# Shaping a minibinder against a bacterial SET domain protein

The target was a SET domain-containing protein from Alphaproteobacteria, possibly one domain of it: MPKHPFRIGRATTGLGLFATEEIPKGVRVFEYTGKIITNEEADAMPGKPRYLYDLNKTHTLDGSPRSNVGRYANHSCAPNGIIYVYGGRIWVKSLRKILPGEEITYDYGNSYFDAFIGKENCLCPKCTARRAKAKKGA

The starting design was a helical minibinder of 76 residues: QKEEEFIKRFESTGQGKFYKKMIKGFSKKDKKILIKRKQKWLKFYEKEMKKNGDEKGVYMNAIVMLLFIIKEAKKP

Folding the sequences together gives this model.
């Protein structure tokens, strides 16, 4: 049996990461894992912006392997998780208590997309509620 | 105006805080190398966005991150 307090499941945009038990505020929920490659190797890999994370002046983390559970954590404008770098490793830390069945999310830093380009495509509860409120008040 | 607002929002994320801390520790030489690397990616994504459009905002997300990194690396 997996020892992690989360599972991969179906979200509205594909796969997502979901809590299977209560997760306290302020804990490291999962590590964003991957292959450590040189910056030169990373720069030669066009078209993979979502999975590459700079580690330092010489190396990049390539999170594209399917063993990286971080690939499945979706974006939210009102996330319950945050990227946290500790010990040369990349983590997602809980911002608040996360209840069983809740999707684990973090802010990808794409506010421009959410605010002006991607609002219609963002299916998080905040954006869905905002669209419903605007429709009702129009 | 809106670009500055999005860069500022990115700065407050976990990713933005990480980049700010990492870049602050770079030498002037390493900052120049980082700027050159990220400027190449910026040109690539701007070109791809013009060619292909950006229905899902993937290119724009990368562009905002790259602009922030470049801005931070150019600080004294």
């Amino acid at each position: 049996m997996p020892k992690h307090p989360f599972r991969i499941g179906r979200a509205t945009t594909g796969l997502g990461l979901f809590a299977t038990e209560e997760i306290p505020k302020g804990v490291r929920v999962f590590e964003y894992t991957g292959k450590i490659i040189t910056n030169e190797e990373a720069d030669a890999m066009p078209g993979k912006p979502r999975y590459l994370y700079d580690l330092n002046k010489t190396h990049t983390l390539d999170g594209s392997p399917r063993s990286n559970v971080g690939r499945y954590a979706n974006h939210s404008c009102a996330p319950n998780g945050i990227i946290y770098v500790y010990g040369g490793r990349i983590w997602v830390k809980s911002l608040r208590k996360i209840l069983p069945g809740e999707e684990i999310t973090y802010d990808y830093g794409n506010s421009y997309f959410d605010a002006f380009i991607g609002k219609e495509n963002c299916l998080c509860p905040k954006c869905t509620a905002r669209r419903a409120k605007a429709k009702k008040g129009a | 105006q809106k670009e500055e607002e999005f860069i500022k929002r990115f700065e407050s994320t976990g990713q933005g805080k990480f980049y700010k801390k990492m870049i602050k520790g770079f030498s002037k030489k390493d900052k120049k190398i980082l700027i050159k690397r990220k400027q190449k990616w910026l040109k690539f994504y701007e070109k791809e966005m013009k060619k292909n459009g950006d229905e899902k905002g993937v290119y724009m997300n990368a562009i905002v991150m790259l602009l922030f990194i470049i801005k931070e690396a150019k600080k004294p």

The site on the target included a strand carrying Tyr53 and Asp54, a neighboring strand with Val85, a helix and loop from Asn39 to Arg50, and the stretch from Asp107 to Ile117. All structures and effects on binding here were computed by a structure prediction model, so they are plausible estimates rather than measurements.

A script chose the mutations, all in the binder, and each step was compared with the parent sequence, the best design up to that point.

## The central strands and their flanking loops

Step 1, p.Tyr45Phe/p.Asn61Asp, ranked about level with the parent sequence. Losing the hydroxyl at position 45 in helix 3 went with losing contact with target Pro49, while Asp61 in helix 4 rested against target Asn110 as asparagine had. Both mutations preserved side-chain shape, which may explain the tolerance. Neither was kept.

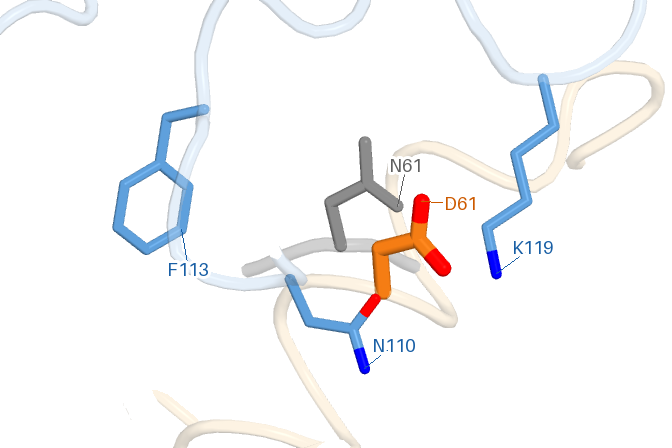
The p.Asn61Asp mutation near target Asn110 and Phe113, with the old side chain gray, the new one orange and target residues blue. Dashes in these pictures mark polar contacts in a single prediction; the discussion ignores those that don't recur across predictions.

With p.Lys38Tyr/p.Glu55Gln in step 2, predicted affinity fell sharply, and the model could not place the binder reliably. Lys38 in helix 3 had formed a salt bridge with target Asp54, which neutral tyrosine could not reproduce. Binder Glu55, in a loop, had no consistent partner, making Lys38 the likelier cause. The pair was discarded.

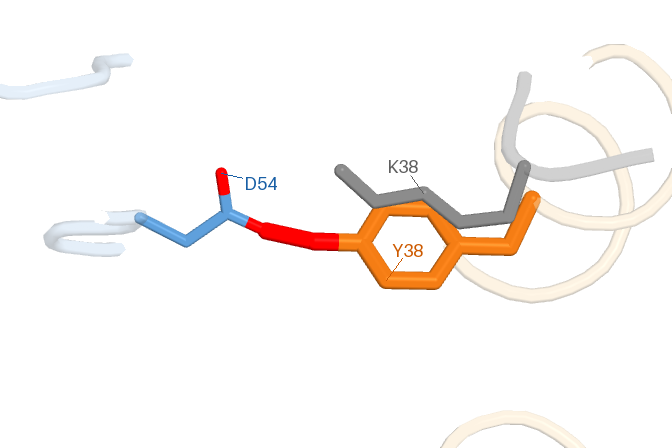
The p.Lys38Tyr mutation beside target Asp54.

Step 3, p.Gln15Met/p.Phe18Asp/p.Phe26Asn, ranked far lower and was dropped, its docking uncertain. In helix 2, Gln15 had touched target Tyr53, and Phe18 had covered target Asp54, Leu55 and Val85. The loop residue Phe26 had leaned on target Lys57. Removing two rings and bringing a negative charge near Asp54 could each have hurt.

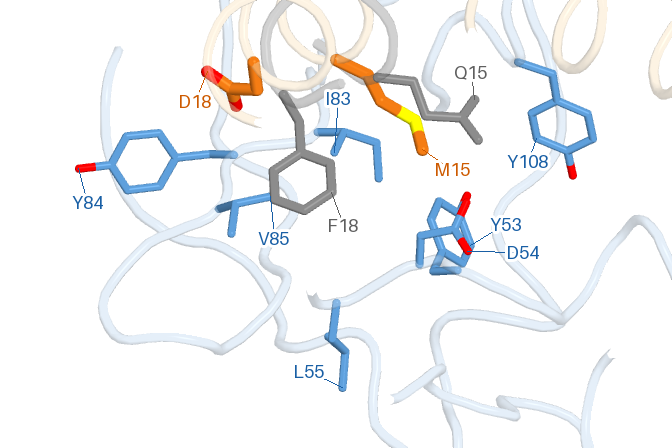
The p.Gln15Met and p.Phe18Asp mutations, overlaid on the earlier pose, near target Tyr53, Asp54 and Val85.

Step 4 introduced p.Arg9Gln/p.Tyr19Arg/p.Ala62Met and was much less likely to bind, by the model. Arg9 in helix 1 had paired with target Asp107, Tyr19 in helix 2 had hydrogen-bonded to target Asp54, and Ala62 in helix 4 had no regular contact. Glutamine could not supply arginine's charge, but with no dependable complex to inspect, the cause stayed open. The parent sequence was retained.

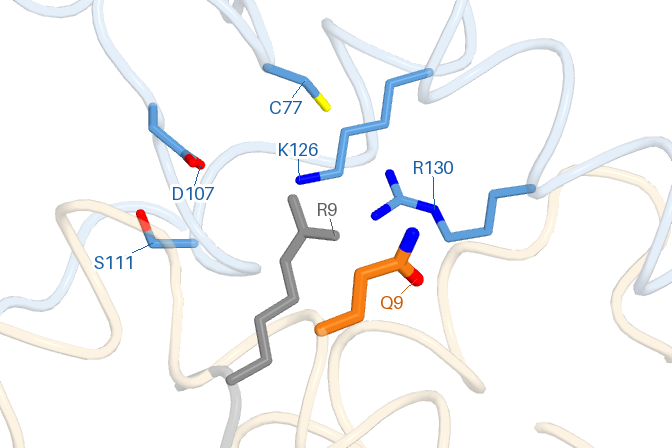
The p.Arg9Gln mutation near target Asp107 and Ser111.

## The surfaces around target Asp43 and Val85

The step 5 variant, p.Gly14Lys/p.Phe18Asn/p.Trp41Gln, was far inferior by the score and was rejected. Gly14 in helix 2 had grazed target Ile82 and Ile83, where a long lysine may not have fitted. The Phe18 ring was removed again, as was Trp41 of helix 3, which had hydrogen-bonded to target Asp43 and lain against Pro46. No clear binding geometry emerged.

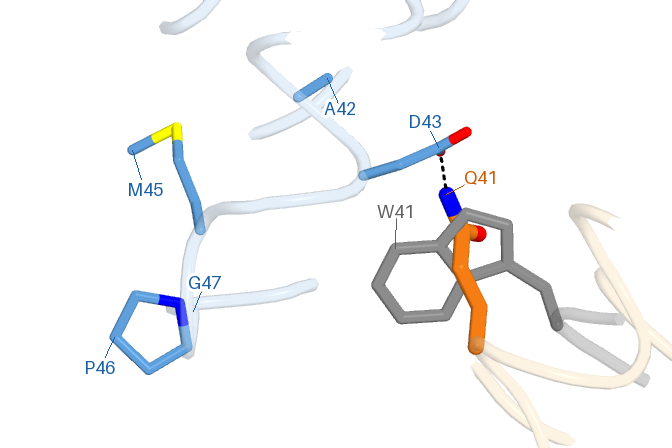
The p.Trp41Gln mutation near target Asp43 and Pro46.

In step 6, p.Gln15Tyr/p.Arg37Glu ranked far lower, lacked a trustworthy placement and was set aside. Arg37 in helix 3 had contacted target Asn39 and formed a salt bridge with Asp43, so glutamate presumably turned attraction into repulsion. A bulky ring at position 15 might also have crowded target Tyr53.

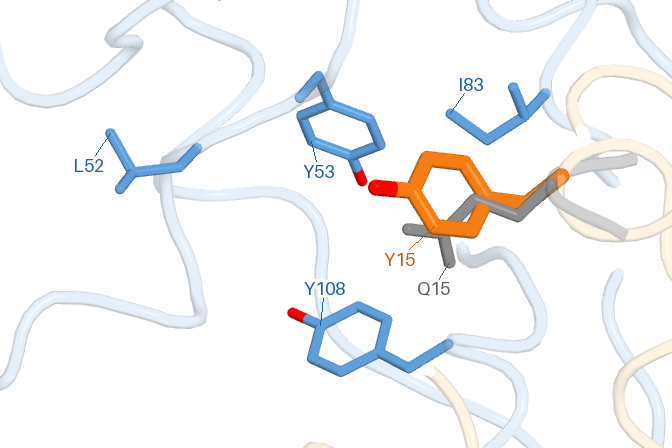
The p.Gln15Tyr mutation, overlaid on the earlier pose, near target Tyr53 and Ile83.

Step 7 combined p.Phe18Ser/p.Trp41Lys, and predicted affinity rose greatly. Ser18 gave up phenylalanine's contacts with target Asp54 and Leu55 but stayed against Val85 and hydrogen-bonded to its backbone. Lys41 let go of target Pro46 and bonded to the backbone of Asp43. Elsewhere, the backbone of binder Phe6 bonded to target Ser111, and binder Val58 and Tyr59 reached target Lys48.

Neither aromatic ring had therefore been essential. A short hydroxyl and a long amine may have reached the target's backbone in ways that the earlier polar replacements could not, although their shares of the gain were unknown. This variant became the parent sequence.

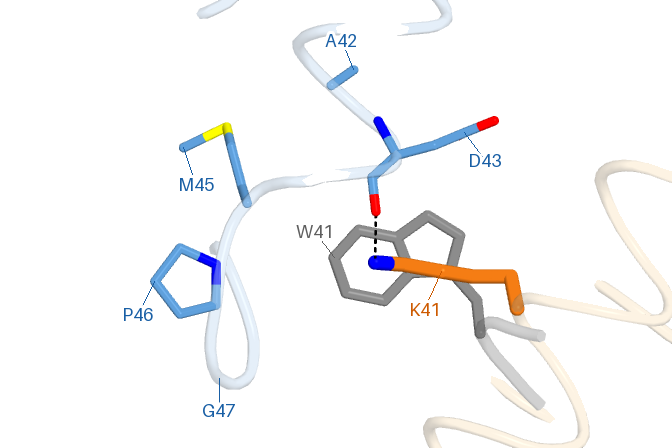
The p.Trp41Lys mutation near target Asp43 and Pro46.

For p.Arg9Leu/p.Arg37Lys in step 8, predicted affinity dropped steeply, and the binder's position became doubtful. Arg9 by then paired with both target Asp107 and Asp114, acids that leucine could not satisfy. Lysine kept the charge at position 37 but lacked arginine's broad hydrogen-bonding head for target Asp43. Either loss might have mattered, and both arginines stayed.

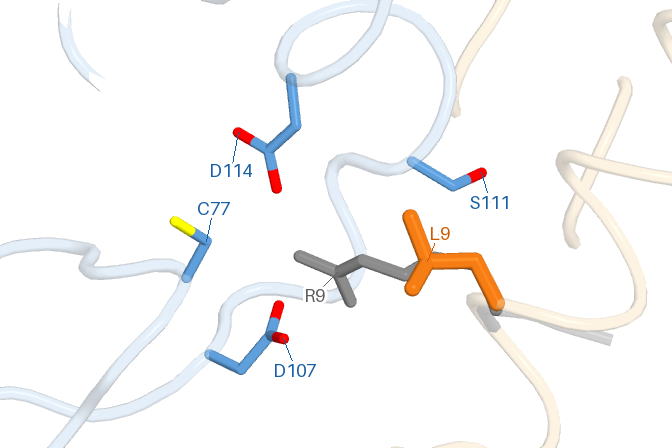
The p.Arg9Leu mutation, overlaid on the earlier pose, near target Asp107 and Asp114.

## The target helix at Tyr112 and the acidic patches

Step 9, p.Tyr19Asn/p.Phe44Tyr/p.Gly57Leu, was superior by the score and replaced the parent sequence. In helix 4, Gly57 had only brushed target Tyr112 and Ile117, whereas leucine settled against Phe113 and Ile117, a natural match of nonpolar surfaces. In helix 3, Phe44 had skimmed target Gly47, and tyrosine now bonded to that backbone and touched Pro46. Asn19 lost tyrosine's hydrogen bond to target Asp54.

Nearby, binder Met22 gained contact with target Asp54 and Lys41 bonded to the target Met45 backbone, while binder Phe10 left target Gly109 and Asn61 lost a bond to the target Phe113 backbone. Leu57 and Tyr44 plausibly outweighed the losses, but neither was tested alone.

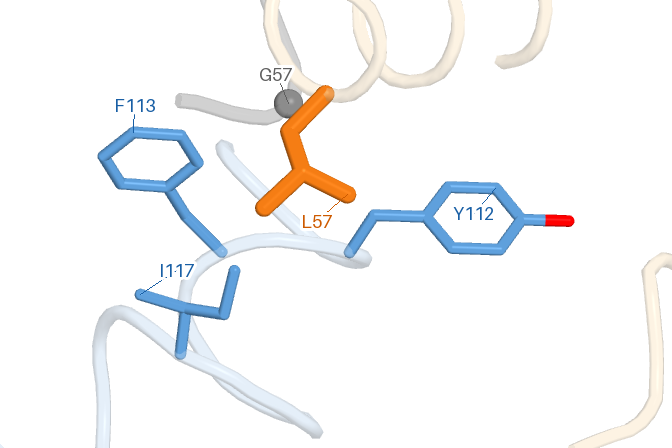
The p.Gly57Leu mutation near target Tyr112, Phe113 and Ile117.

Step 10 brought p.Gln1Trp/p.Arg37Leu, which ranked far lower and was not kept. The model found no convincing arrangement of the chains. Because the binder's N-terminal Gln1 had no lasting target contact, the simpler inference was that leucine had left target Asp43 without its salt bridge.

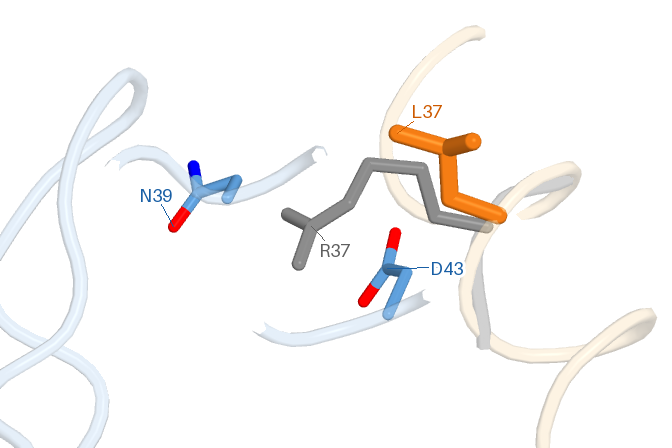
The p.Arg37Leu mutation, overlaid on the earlier pose, near target Asn39 and Asp43.

With p.Glu55Gln/p.Asn61Leu, step 11 was far less likely to bind, by the model, and was discarded without a reliable docking. Binder Glu55 had by then acquired a salt bridge with target Lys48, and Asn61 hydrogen-bonded to the backbone of target Ser111 and Tyr112. Glutamine removed the charge, and leucine offered no polar group, unlike the aspartate tolerated in step 1.

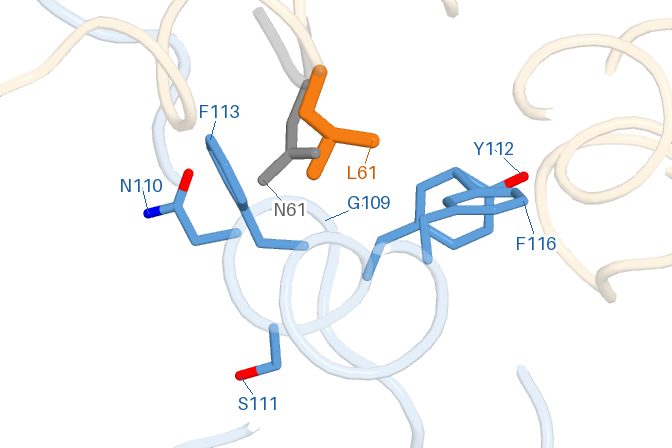
The p.Asn61Leu mutation near target Asn110, Ser111 and Tyr112.

In step 12, p.Lys41Ala/p.Leu57Phe caused a large fall in predicted affinity and was rejected. Alanine could not reach the backbone of target Asp43 and Met45, and phenylalanine did not hold leucine's contacts with target Phe113 and Ile117. Binder Tyr59 also came away from target Lys48 and Pro49. A larger nonpolar group was apparently no guarantee of a closer fit.

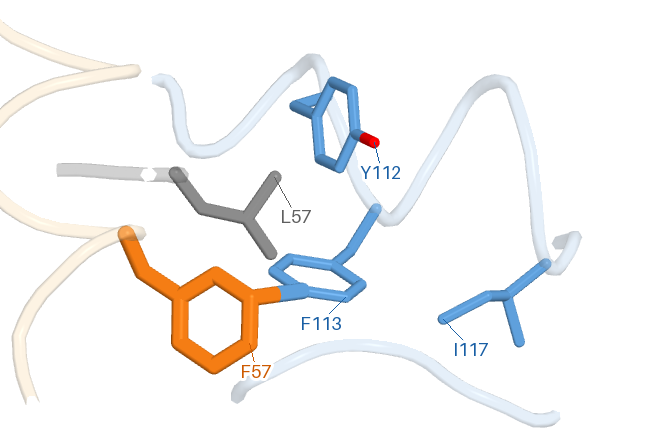
The p.Leu57Phe mutation near target Phe113 and Ile117.

Step 13, p.Phe26Lys/p.Arg37Gln, was greatly inferior by the score, leaving the parent sequence in place. Phe26 had rested on target Asn56 and Lys57, where another lysine risked repulsion, and Gln37 could not form a salt bridge with target Asp43. The predicted complex was too uncertain to separate these explanations.

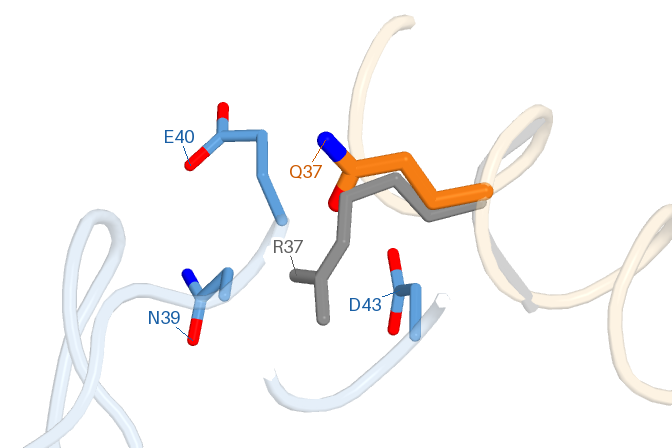
The p.Arg37Gln mutation, overlaid on the earlier pose, near target Asn39 and Asp43.

The step 14 pair, p.Arg9Leu/p.Met60Phe, ranked much lower, had no well-defined placement and was dropped. Leucine again removed the salt bridges to target Asp107 and Asp114. In helix 4, a rigid ring may also have suited target Tyr112 less than flexible Met60 had.

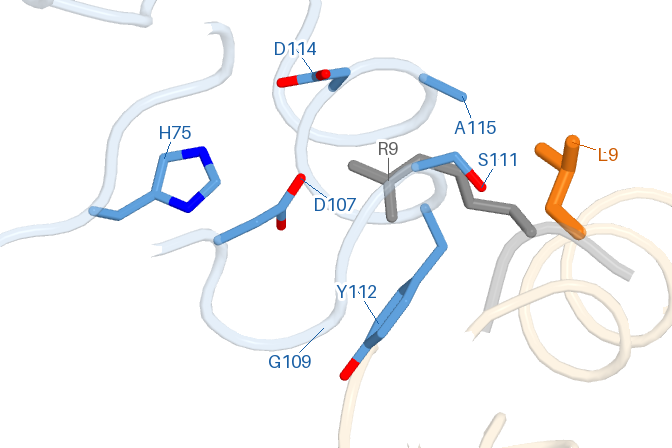
The p.Arg9Leu mutation near target Asp107, Ser111 and Asp114.

## The target's lysine-bearing loops

Step 15, p.Glu46Arg/p.Val58Arg, was more likely to bind, by the model, and became the parent sequence. Position 46 in helix 3 had no stable target contact before or after. In helix 4, Val58 had touched target Pro49, whereas arginine lay along Lys48 and Arg50 and bonded to the Lys48 backbone. Binder Tyr45 shifted from target Pro49 to Lys48, Ala62 also met Lys48, and Thr13 met target Asp107, while Lys41 lost its bond to target Met45.

Arg58 sat close to like charges, so simple charge matching did not explain the gain. Its backbone bond and long side chain may have compensated, and an indirect effect of Arg46 remained possible.

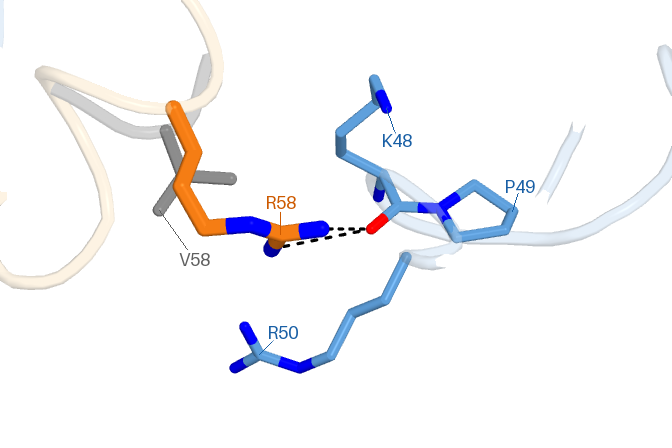
The p.Val58Arg mutation near target Lys48, Pro49 and Arg50.

Step 16 applied p.Asp30Glu/p.Lys38Ile/p.Leu57Met, and predicted affinity fell heavily, with no credible docking. Asp30 in helix 3 had paired with target Lys57, Lys38 with target Asp54, and binder Leu57 had nestled against target Phe116 and Ile117. Glutamate and methionine were conservative replacements, so isoleucine's missing charge was the leading suspect, as tyrosine's had been in step 2. The variant was rejected.

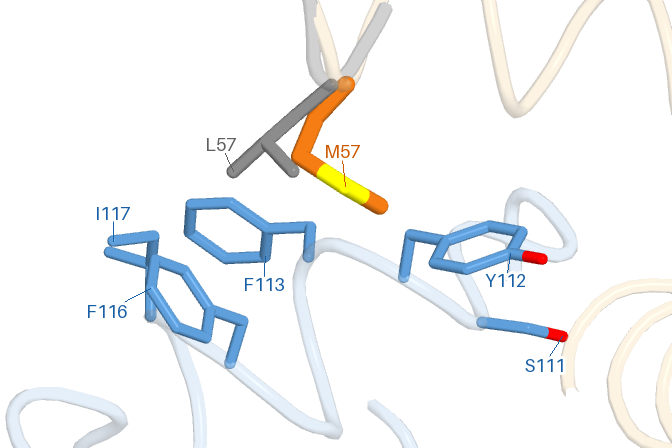
The p.Leu57Met mutation, overlaid on the earlier pose, near target Phe116 and Ile117.

## The interface as a whole

The best design came from step 15 and carried p.Phe18Ser/p.Tyr19Asn/p.Trp41Lys/p.Phe44Tyr/p.Glu46Arg/p.Gly57Leu/p.Val58Arg. It ranked far higher than the start, with a confidently predicted interface.

Its sequence was: QKEEEFIKRFESTGQGKSNKKMIKGFSKKDKKILIKRKQKKLKYYRKEMKKNGDEKLRYMNAIVMLLFIIKEAKKP

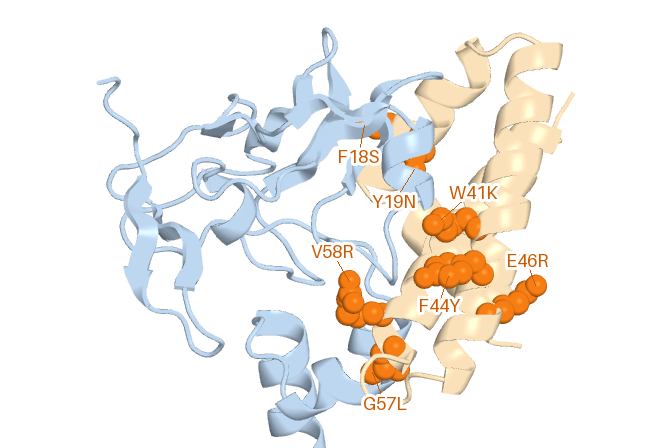
The whole final complex, with the target pale blue, the binder pale orange and side chains that differ from the start as orange spheres.

Since mutations always came in groups, each preference was an inference. Most consistently, the predictions favored positive binder residues opposite the target's acids: Arg9 at Asp107 and Asp114, Arg37 at Asp43, and Lys38 at Asp54. Every variant replacing one of them ranked far lower, even the one with lysine at position 37.

They also favored side chains able to bond to the target's backbone: binder Ser18 at Val85, Lys41 at Asp43, Tyr44 at Gly47, Arg58 at Lys48, and Asn61 at Ser111 and Tyr112. Nonpolar contact was best supplied by binder Leu57 near target Phe116 and Ile117, Met60 on target Tyr112, and Phe26 on target Lys57, which also paired with binder Asp30.

By the same predictions, the changes to avoid were neutralizing or reversing those salt bridges, cutting Lys41 back to alanine, making position 61 nonpolar, and putting aromatic rings in place of binder Leu57 or Met60.